The target was an AAA family ATPase from unclassified Caldilineaceae.

Target sequence: MQHPLIKVVGVSAAGKSTLVATLEQLGMRARCTGQEHSYVKDMWRRLHPPDILIYLHADLGTQLSRRPWGRYTEAGHREELARLAHALAHADLVIETSPMTKQEVVQTVRRFLDDRHTSNIRCASQG

Starting minibinder: GKIFELLLENLNEVFSEDFLMKLKNRFEPDEYEPFVDEDGKPVLLMEYKDPDSVSFDDVEDFLKKNLKGKFILDMASEGYYLVRIQ

The predicted pose of the binder on its target:
Amino acid sequence: MQHPLIKVVGVSAAGKSTLVATLEQLGMRARCTGQEHSYVKDMWRRLHPPDILIYLHADLGTQLSRRPWGRYTEAGHREELARLAHALAHADLVIETSPMTKQEVVQTVRRFLDDRHTSNIRCASQG
Amino acid sequence: GKIFELLLENLNEVFSEDFLMKLKNRFEPDEYEPFVDEDGKPVLLMEYKDPDSVSFDDVEDFLKKNLKGKFILDMASEGYYLVRIQ
């Protein structure tokens, strides 16, 4: 596999679409899905099973600050977390975005991917 | 194992090749996947890159005419349709 598929999941307003767009601009294969809206626990791995799963979190206050028109509630936030529980359990990287800028999130992801690529190169050289 | 193979046989009976061909010809999803969920229920997931190209009511009417038994149709997010057999 020359271009691993990255999927991004997380609560509403966590920055999923921005991250996917940035990763694609950097030449990576990235998608997001509406796992936070799905009653199918593992929708995130359907149609296009990812090689890397990234989970973005934002607390309720941050959801409201980023998208005041979304009128997020505590109950709605808990429901999204419940729909995301399976994805969280399988995430390769979990990022708390509430205290972070968009650039800081991207830099965290790029460092994670670089570290993973370096490890894969060392493993491949064994054979 | 054996139980999973029986669930796959049921999945293919519910979302048969004939049913899927009719659905694909009528609604032209960009991608689709029938699968067995963690509760053992048949599910069909459909992806539309252009969500305005498909009508929820039209899909529901088609399902009522072409599926046996009870189902739930839900739009999980814009452009993603889930059909779960009850």
């Amino acid at each position: 596999m020359q271009h691993p598929l990255i999927k991004v999941v997380g609560v509403s307003a966590a920055g999923k679409s921005t991250l996917v767009a940035t990763l694609e601009q950097l030449g990576m294969r990235a998608r997001c899905t509406g796992q936070e809206h799905s009653y199918v626990k593992d929708m995130w791995r359907r149609l296009h099973p990812p090689d890397i799963l990234i989970y973005l979190h934002a607390d309720l206050g941050t959801q409201l600050s980023r998208r005041p028109w979304g009128r997020y509630t505590e109950a709605g936030h808990r429901e999204e977390l419940a729909r995301l529980a399976h994805a969280l359990a399988h995430a390769d990287l979990v990022i708390e975005t509430s205290p972070m800028t968009k650039q800081e999130v991207v830099q965290t992801v790029r460092r994670f991917l670089d570290d993973r690529h370096t490890s894969n190169i060392r493993c491949a050289s064994q054979g | 194992g054996k139980i999973f193979e029986l669930l796959l046989e049921n999945l293919n009976e519910v979302f048969s090749e004939d049913f899927l061909m009719k659905l694909k010809n009528r609604f032209e999803p960009d991608e689709y996947e029938p699968f067995v969920d963690e509760d053992g229920k048949p599910v069909l997931l459909m992806e539309y890159k252009d969500p305005d190209s498909v009508s929820f009511d039209d899909v529901e009417d088609f399902l009522k005419k072409n599926l046996k038994g009870k189902f739930i149709l839900d739009m999980a997010s814009e452009g993603y349709y889930l059909v779960r057999i009850q």

All structures and binding outcomes described here were predicted by computation, not measured.

The first trial mutated the binder from A to D at position 76 and from L to I at position 82. The resulting sequence was predicted to bind about as tightly as before. Loop residue A76 had rested against target S38 and M43, whereas aspartate only grazed M43. On strand 4, isoleucine kept target M43 but lost V40. New contacts elsewhere, including binder Y80 against target M43, may have compensated. The starting design remained the parent sequence.

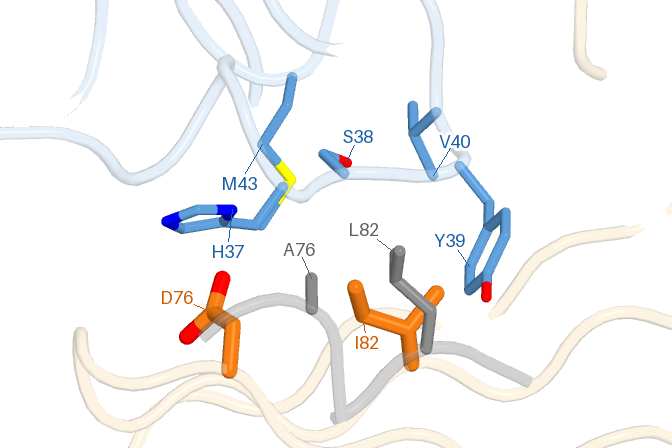
A to D at position 76 and L to I at position 82 near target S38, V40 and M43, with old side chains gray, new ones orange and target residues blue. Throughout, dashed lines are the polar contacts of just the one model drawn; the text goes by what most predictions agree on, which may be fewer bonds.

Next came L to T at position 45 and A to K at position 76, whose predicted affinity trailed far behind that of the parent sequence. Binder L45, on strand 2, had lain against the hydrophobic target residues M43 and L47. The variant had no reliable binding orientation. Smaller, polar threonine may have covered that patch poorly, or lysine may have been awkward beside it. Both mutations were dropped.

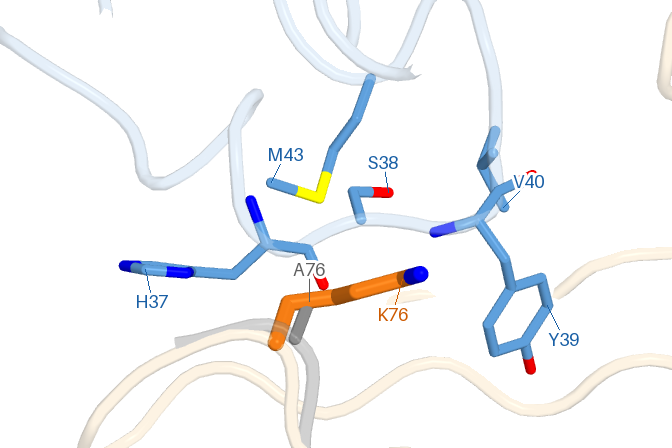
A to K at position 76, overlaid on the earlier pose near target S38 and M43.

On a quick pass, E to F at position 38 with L to E at position 45 seemed to hurt predicted binding badly. Binder E38, in a loop, had hydrogen-bonded to target H86, which a phenylalanine side chain could not do in the same way. No dependable complex emerged, but placing a charge against target M43 and L47 was another plausible cost. The parent sequence stood.

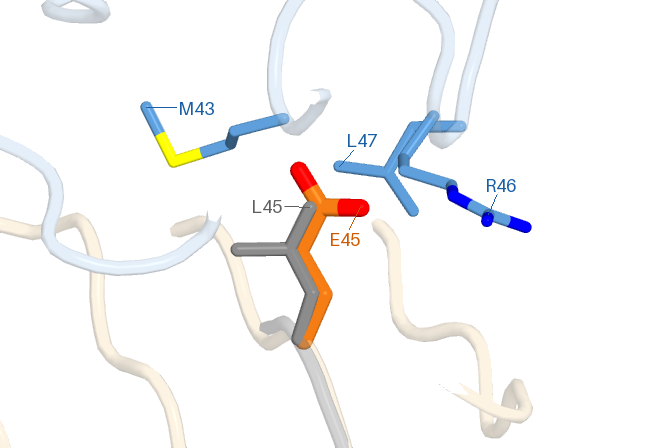
L to E at position 45, overlaid on the earlier pose beside target M43, R46 and L47.

K to E at position 41, together with S to G at position 77, improved predicted affinity. Binder position 41, on strand 2, had no lasting target contact with either side chain, and loop position 77 only brushed target G34 and H37 before and after. Elsewhere, binder E31 and E47 settled against target L47 and binder L45 reached target R46, while binder E38 lost its hydrogen bond. The benefit may have been indirect, through overall charge or loop flexibility. Both mutations entered the parent sequence.

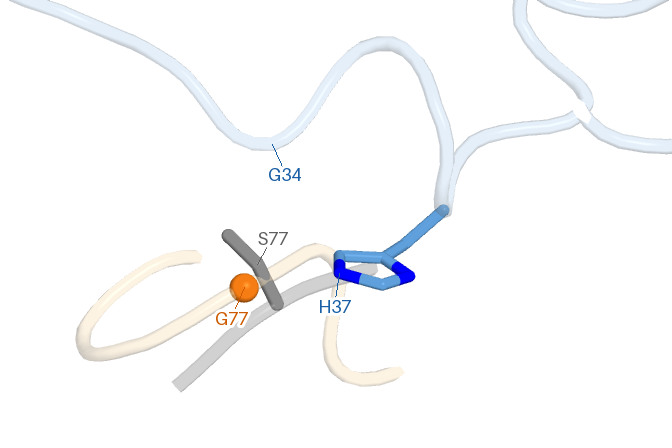
S to G at position 77 beside target G34 and H37.

F to Y at position 35 with A to E at position 76 was predicted to strongly disfavor complex formation. Binder F35, on strand 1, had leaned on target V40 and R46. The mutations added a hydroxyl and a charge at two nonpolar contact positions, where shedding water could be costly. The variant's placement was too uncertain to confirm this, and it was discarded.

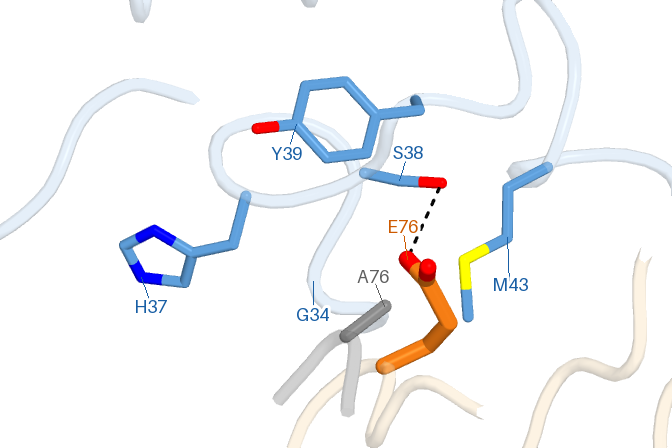
A to E at position 76 near target H37, S38 and M43.

The sequence containing G to H at position 77 and Y to L at position 80 bound more loosely in the prediction. Histidine merely skimmed target G34 despite its size. On strand 4, Y80 had touched target L47, whereas leucine met target M43 instead. Binder E47 also lost its salt bridge to target R31, binder E31 left target L47, and binder L82 left target M43. These combined losses may explain the decline, and neither mutation was kept.

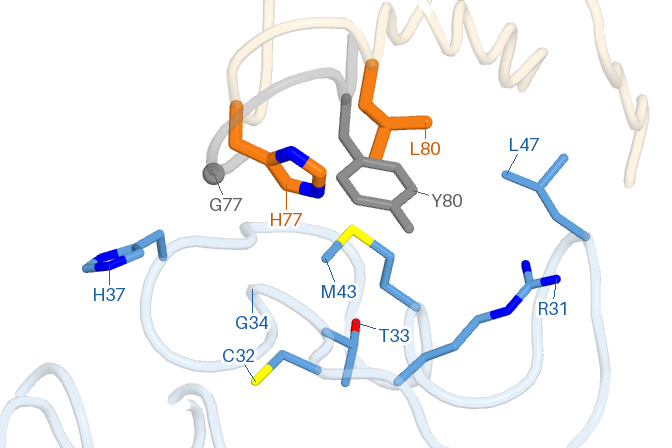
G to H at position 77 and Y to L at position 80 near target R31, G34, M43 and L47.

The modelled affinity conferred by D to Y at position 74 and A to D at position 76 fell short of the parent sequence's. Binder D74, on strand 3, had contacted and hydrogen-bonded to target Y39. The variant could not be placed reliably and was set aside. Since aspartate at position 76 had been tolerated in the first trial, suspicion fell on the bulky tyrosine, although the backgrounds differed.

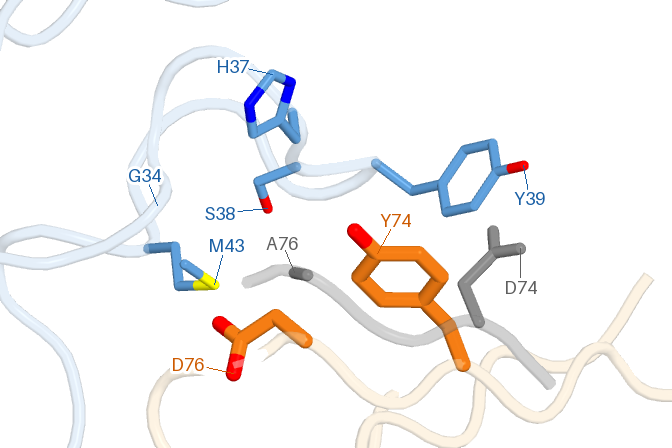
D to Y at position 74 and A to D at position 76 near target S38, Y39 and M43.

At a glance, E to P at position 33 with A to S at position 76 seemed very harmful to computed binding. Binder E33, on strand 1, had formed a salt bridge with target R46 and a hydrogen bond to the backbone of target L47. Proline lacks both a charge and a backbone amide hydrogen, so it could have removed this anchor and distorted the strand. No trustworthy arrangement was found, and the pair was rejected.

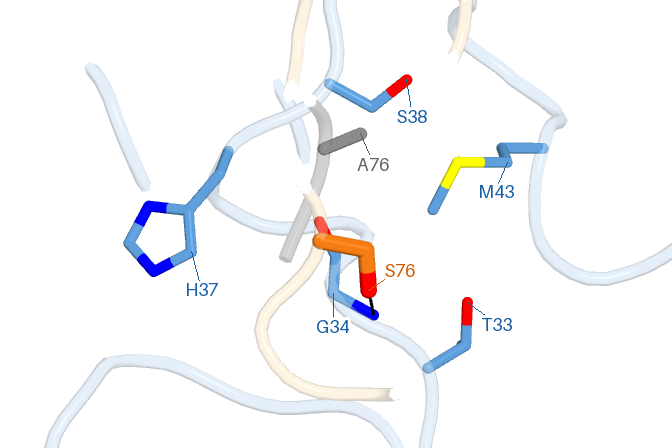
A to S at position 76 near target H37, S38 and M43.

L to R at position 45 and R to Q at position 84 sharply weakened predicted affinity. Binder L45 had nestled among target M43, R46 and L47, and binder R84, on strand 4, had lain along target Y39 and V40. The new contacts were unresolved, but arginine at position 45 would have brought positive charge to a greasy patch beside target R46. Neither mutation was carried forward.

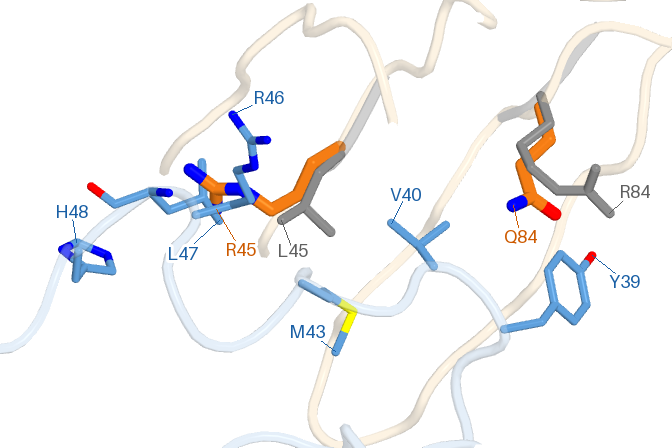
L to R at position 45 and R to Q at position 84, overlaid on the earlier pose near target Y39, V40, M43, R46 and L47.

L to M at position 45 with A to Q at position 76 likely disfavored complex formation, by a large predicted margin. The variant found no convincing position on the target and was dropped. Methionine preserved hydrophobicity, so leucine's branched shape may have mattered too. Equally, glutamine may have been too large for alanine's place beside target S38 and M43.

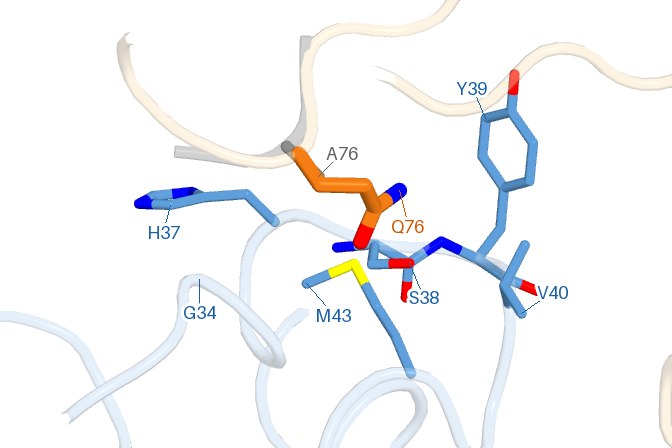
A to Q at position 76, overlaid on the earlier pose near target S38 and M43.

The sequence containing E to I at position 38 and A to P at position 76 was predicted to bind far more tightly. Binder E38 had rested only on target H86, while isoleucine also reached target K41 and D42 and removed a negative charge near that aspartate. Proline kept target M43 and exchanged target S38 for H37, perhaps also stiffening its loop. Both changes made chemical sense, though their contributions could not be separated. This variant became the parent sequence.

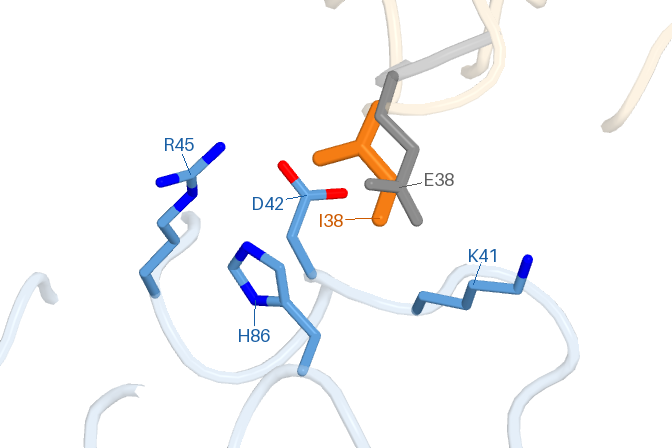
E to I at position 38 near target K41, D42 and H86.

With F to Y at position 35 and D to H at position 37, expected affinity lagged far behind that of the parent sequence. On strand 1, F35 had covered target V40 and R46, while D37 had only just reached target V40 and D42. The extra hydroxyl and larger ring may have crowded this region, but no reliable structure showed it. The parent sequence was retained.

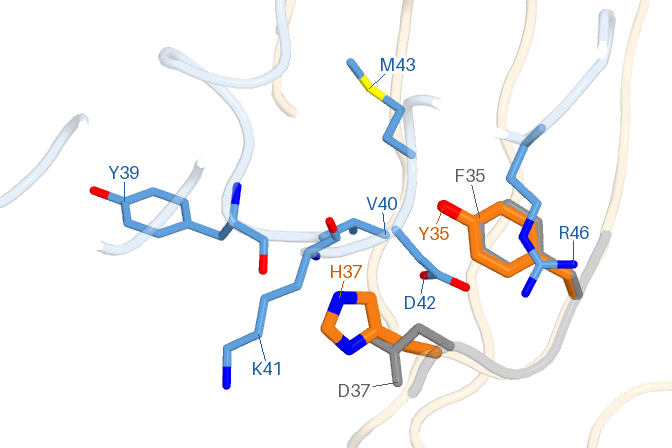
F to Y at position 35 and D to H at position 37, overlaid on the earlier pose near target V40, D42 and R46.

A quick look at P to E at position 76 with Y to F at position 80 suggested a large loss of predicted binding. Glutamate touched target S38 and M43 in place of proline's H37 and M43. Phenylalanine held target L47 but let go of M43, and binder E31 slipped off target L47. A looser, charged loop and poorer coverage of the hydrophobic patch were both possible causes. The pair was discarded.

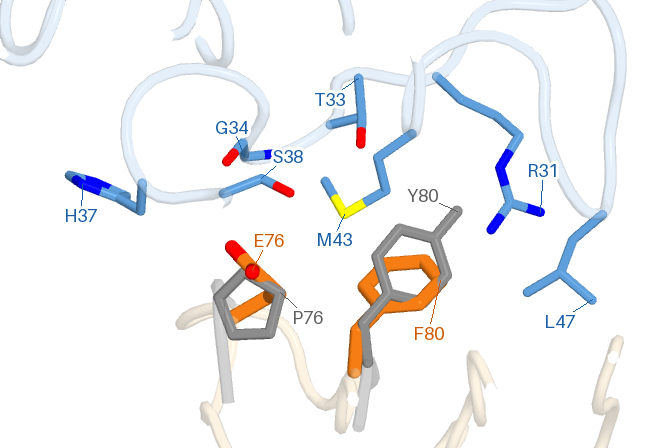
P to E at position 76 and Y to F at position 80 near target H37, S38, M43 and L47.

D to S at position 37 and L to I at position 82 raised computed affinity. The contacts did not explain why: serine grazed target V40 and D42 as aspartate had, and isoleucine met target V40 and M43 as leucine had. Less negative charge near target D42 may have helped. Isoleucine might also have fitted better, although the earlier pair containing it had been neutral. Both mutations joined the parent sequence.

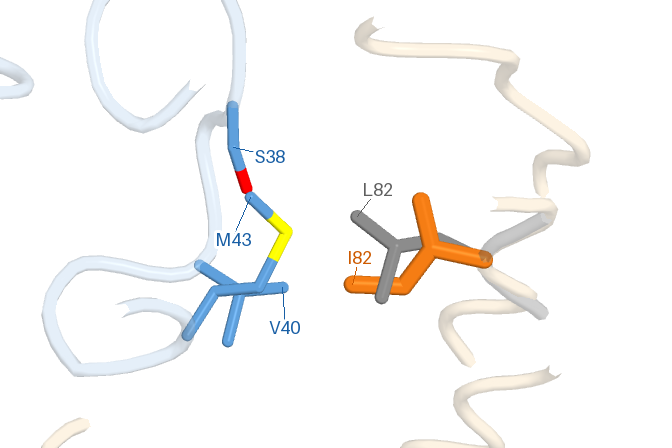
L to I at position 82 near target S38, V40 and M43.

F to I at position 35 with D to N at position 74 was expected to make complex formation much less favorable. Isoleucine retained target R46 but no longer reached V40, and binder E33 lost its salt bridge to target R46. Asparagine gained hydrogen bonds to the backbone of target H37 and Y39, yet these apparently did not offset the losses along strand 1. Neither mutation was adopted.

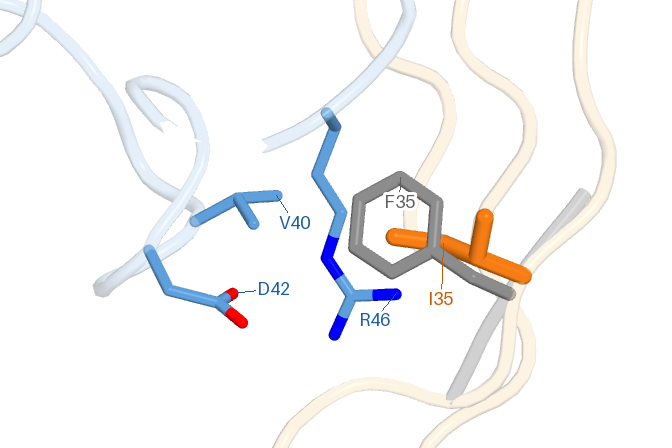
F to I at position 35 near target V40, D42 and R46.

The sequence containing Y to P at position 32 and S to P at position 37 bound far more loosely in the model. Binder Y32 had made only glancing contact with target L47, as had binder S37 with target V40 and D42. With so little direct contact at stake, the prolines more probably disrupted strand 1, which carried binder E33 and F35. The variant had no well-defined binding mode and was rejected.

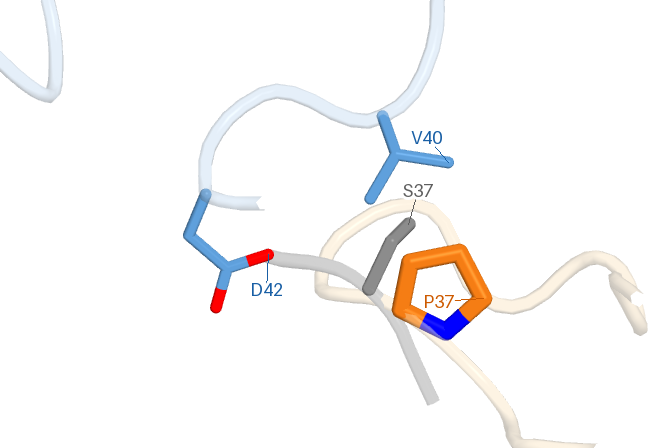
S to P at position 37 beside target V40 and D42.

The predicted affinity conferred by F to Y at position 35 and I to V at position 82 trailed that of the parent sequence. Tyrosine kept target R46 and hydrogen-bonded to target D42 but left V40, while the shorter valine scarcely reached target V40 and M43. Binder L45 also lost target M43. The new polar bond seemed a poor exchange for hydrophobic contact, and the pair was not kept.

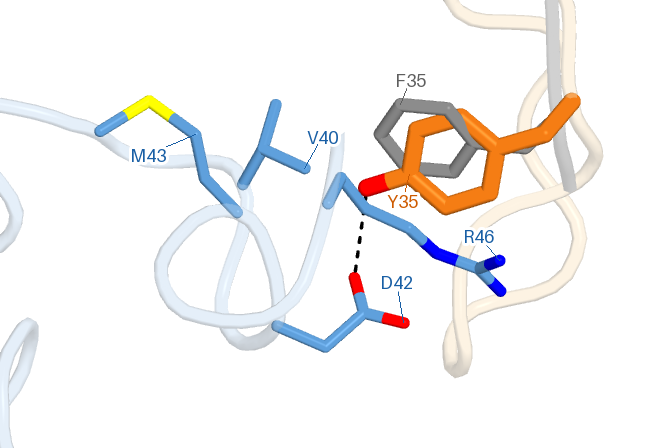
F to Y at position 35 near target V40, D42, M43 and R46.

The best design overall was predicted to bind far better than the start. It carried D to S at position 37, E to I at position 38, K to E at position 41, A to P at position 76, S to G at position 77 and L to I at position 82.

Final sequence: GKIFELLLENLNEVFSEDFLMKLKNRFEPDEYEPFVSIDGEPVLLMEYKDPDSVSFDDVEDFLKKNLKGKFILDMPGEGYYIVRIQ

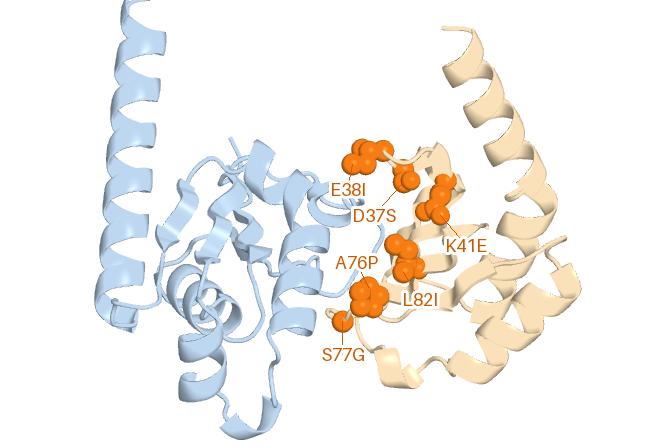
The final complex, with the target pale blue, the binder pale orange and side chains that differ from the start as orange spheres.

The predictions favored a binder that covered the target's V40, M43 and L47 with well-fitted, largely nonpolar side chains: phenylalanine at position 35, leucine at 45, tyrosine at 80, and isoleucine or leucine at 82. Around that patch, they favored keeping acidic partners for the target's basic residues, with binder E33, E47 and D39 paired to target R46, R31 and K41, respectively. In the loops, the best designs had isoleucine at 38 and compact proline and glycine at 76 and 77. Uncharged residues at binder positions 37 and 38 appeared to suit the neighborhood of target D42.

The predictions argued against prolines in strand 1, replacing binder F35 or L45, long polar side chains at position 76, and shortening position 82. New hydrogen bonds did not rescue variants that lost hydrophobic contact. Because every trial changed two residues, each single-position preference remained an inference.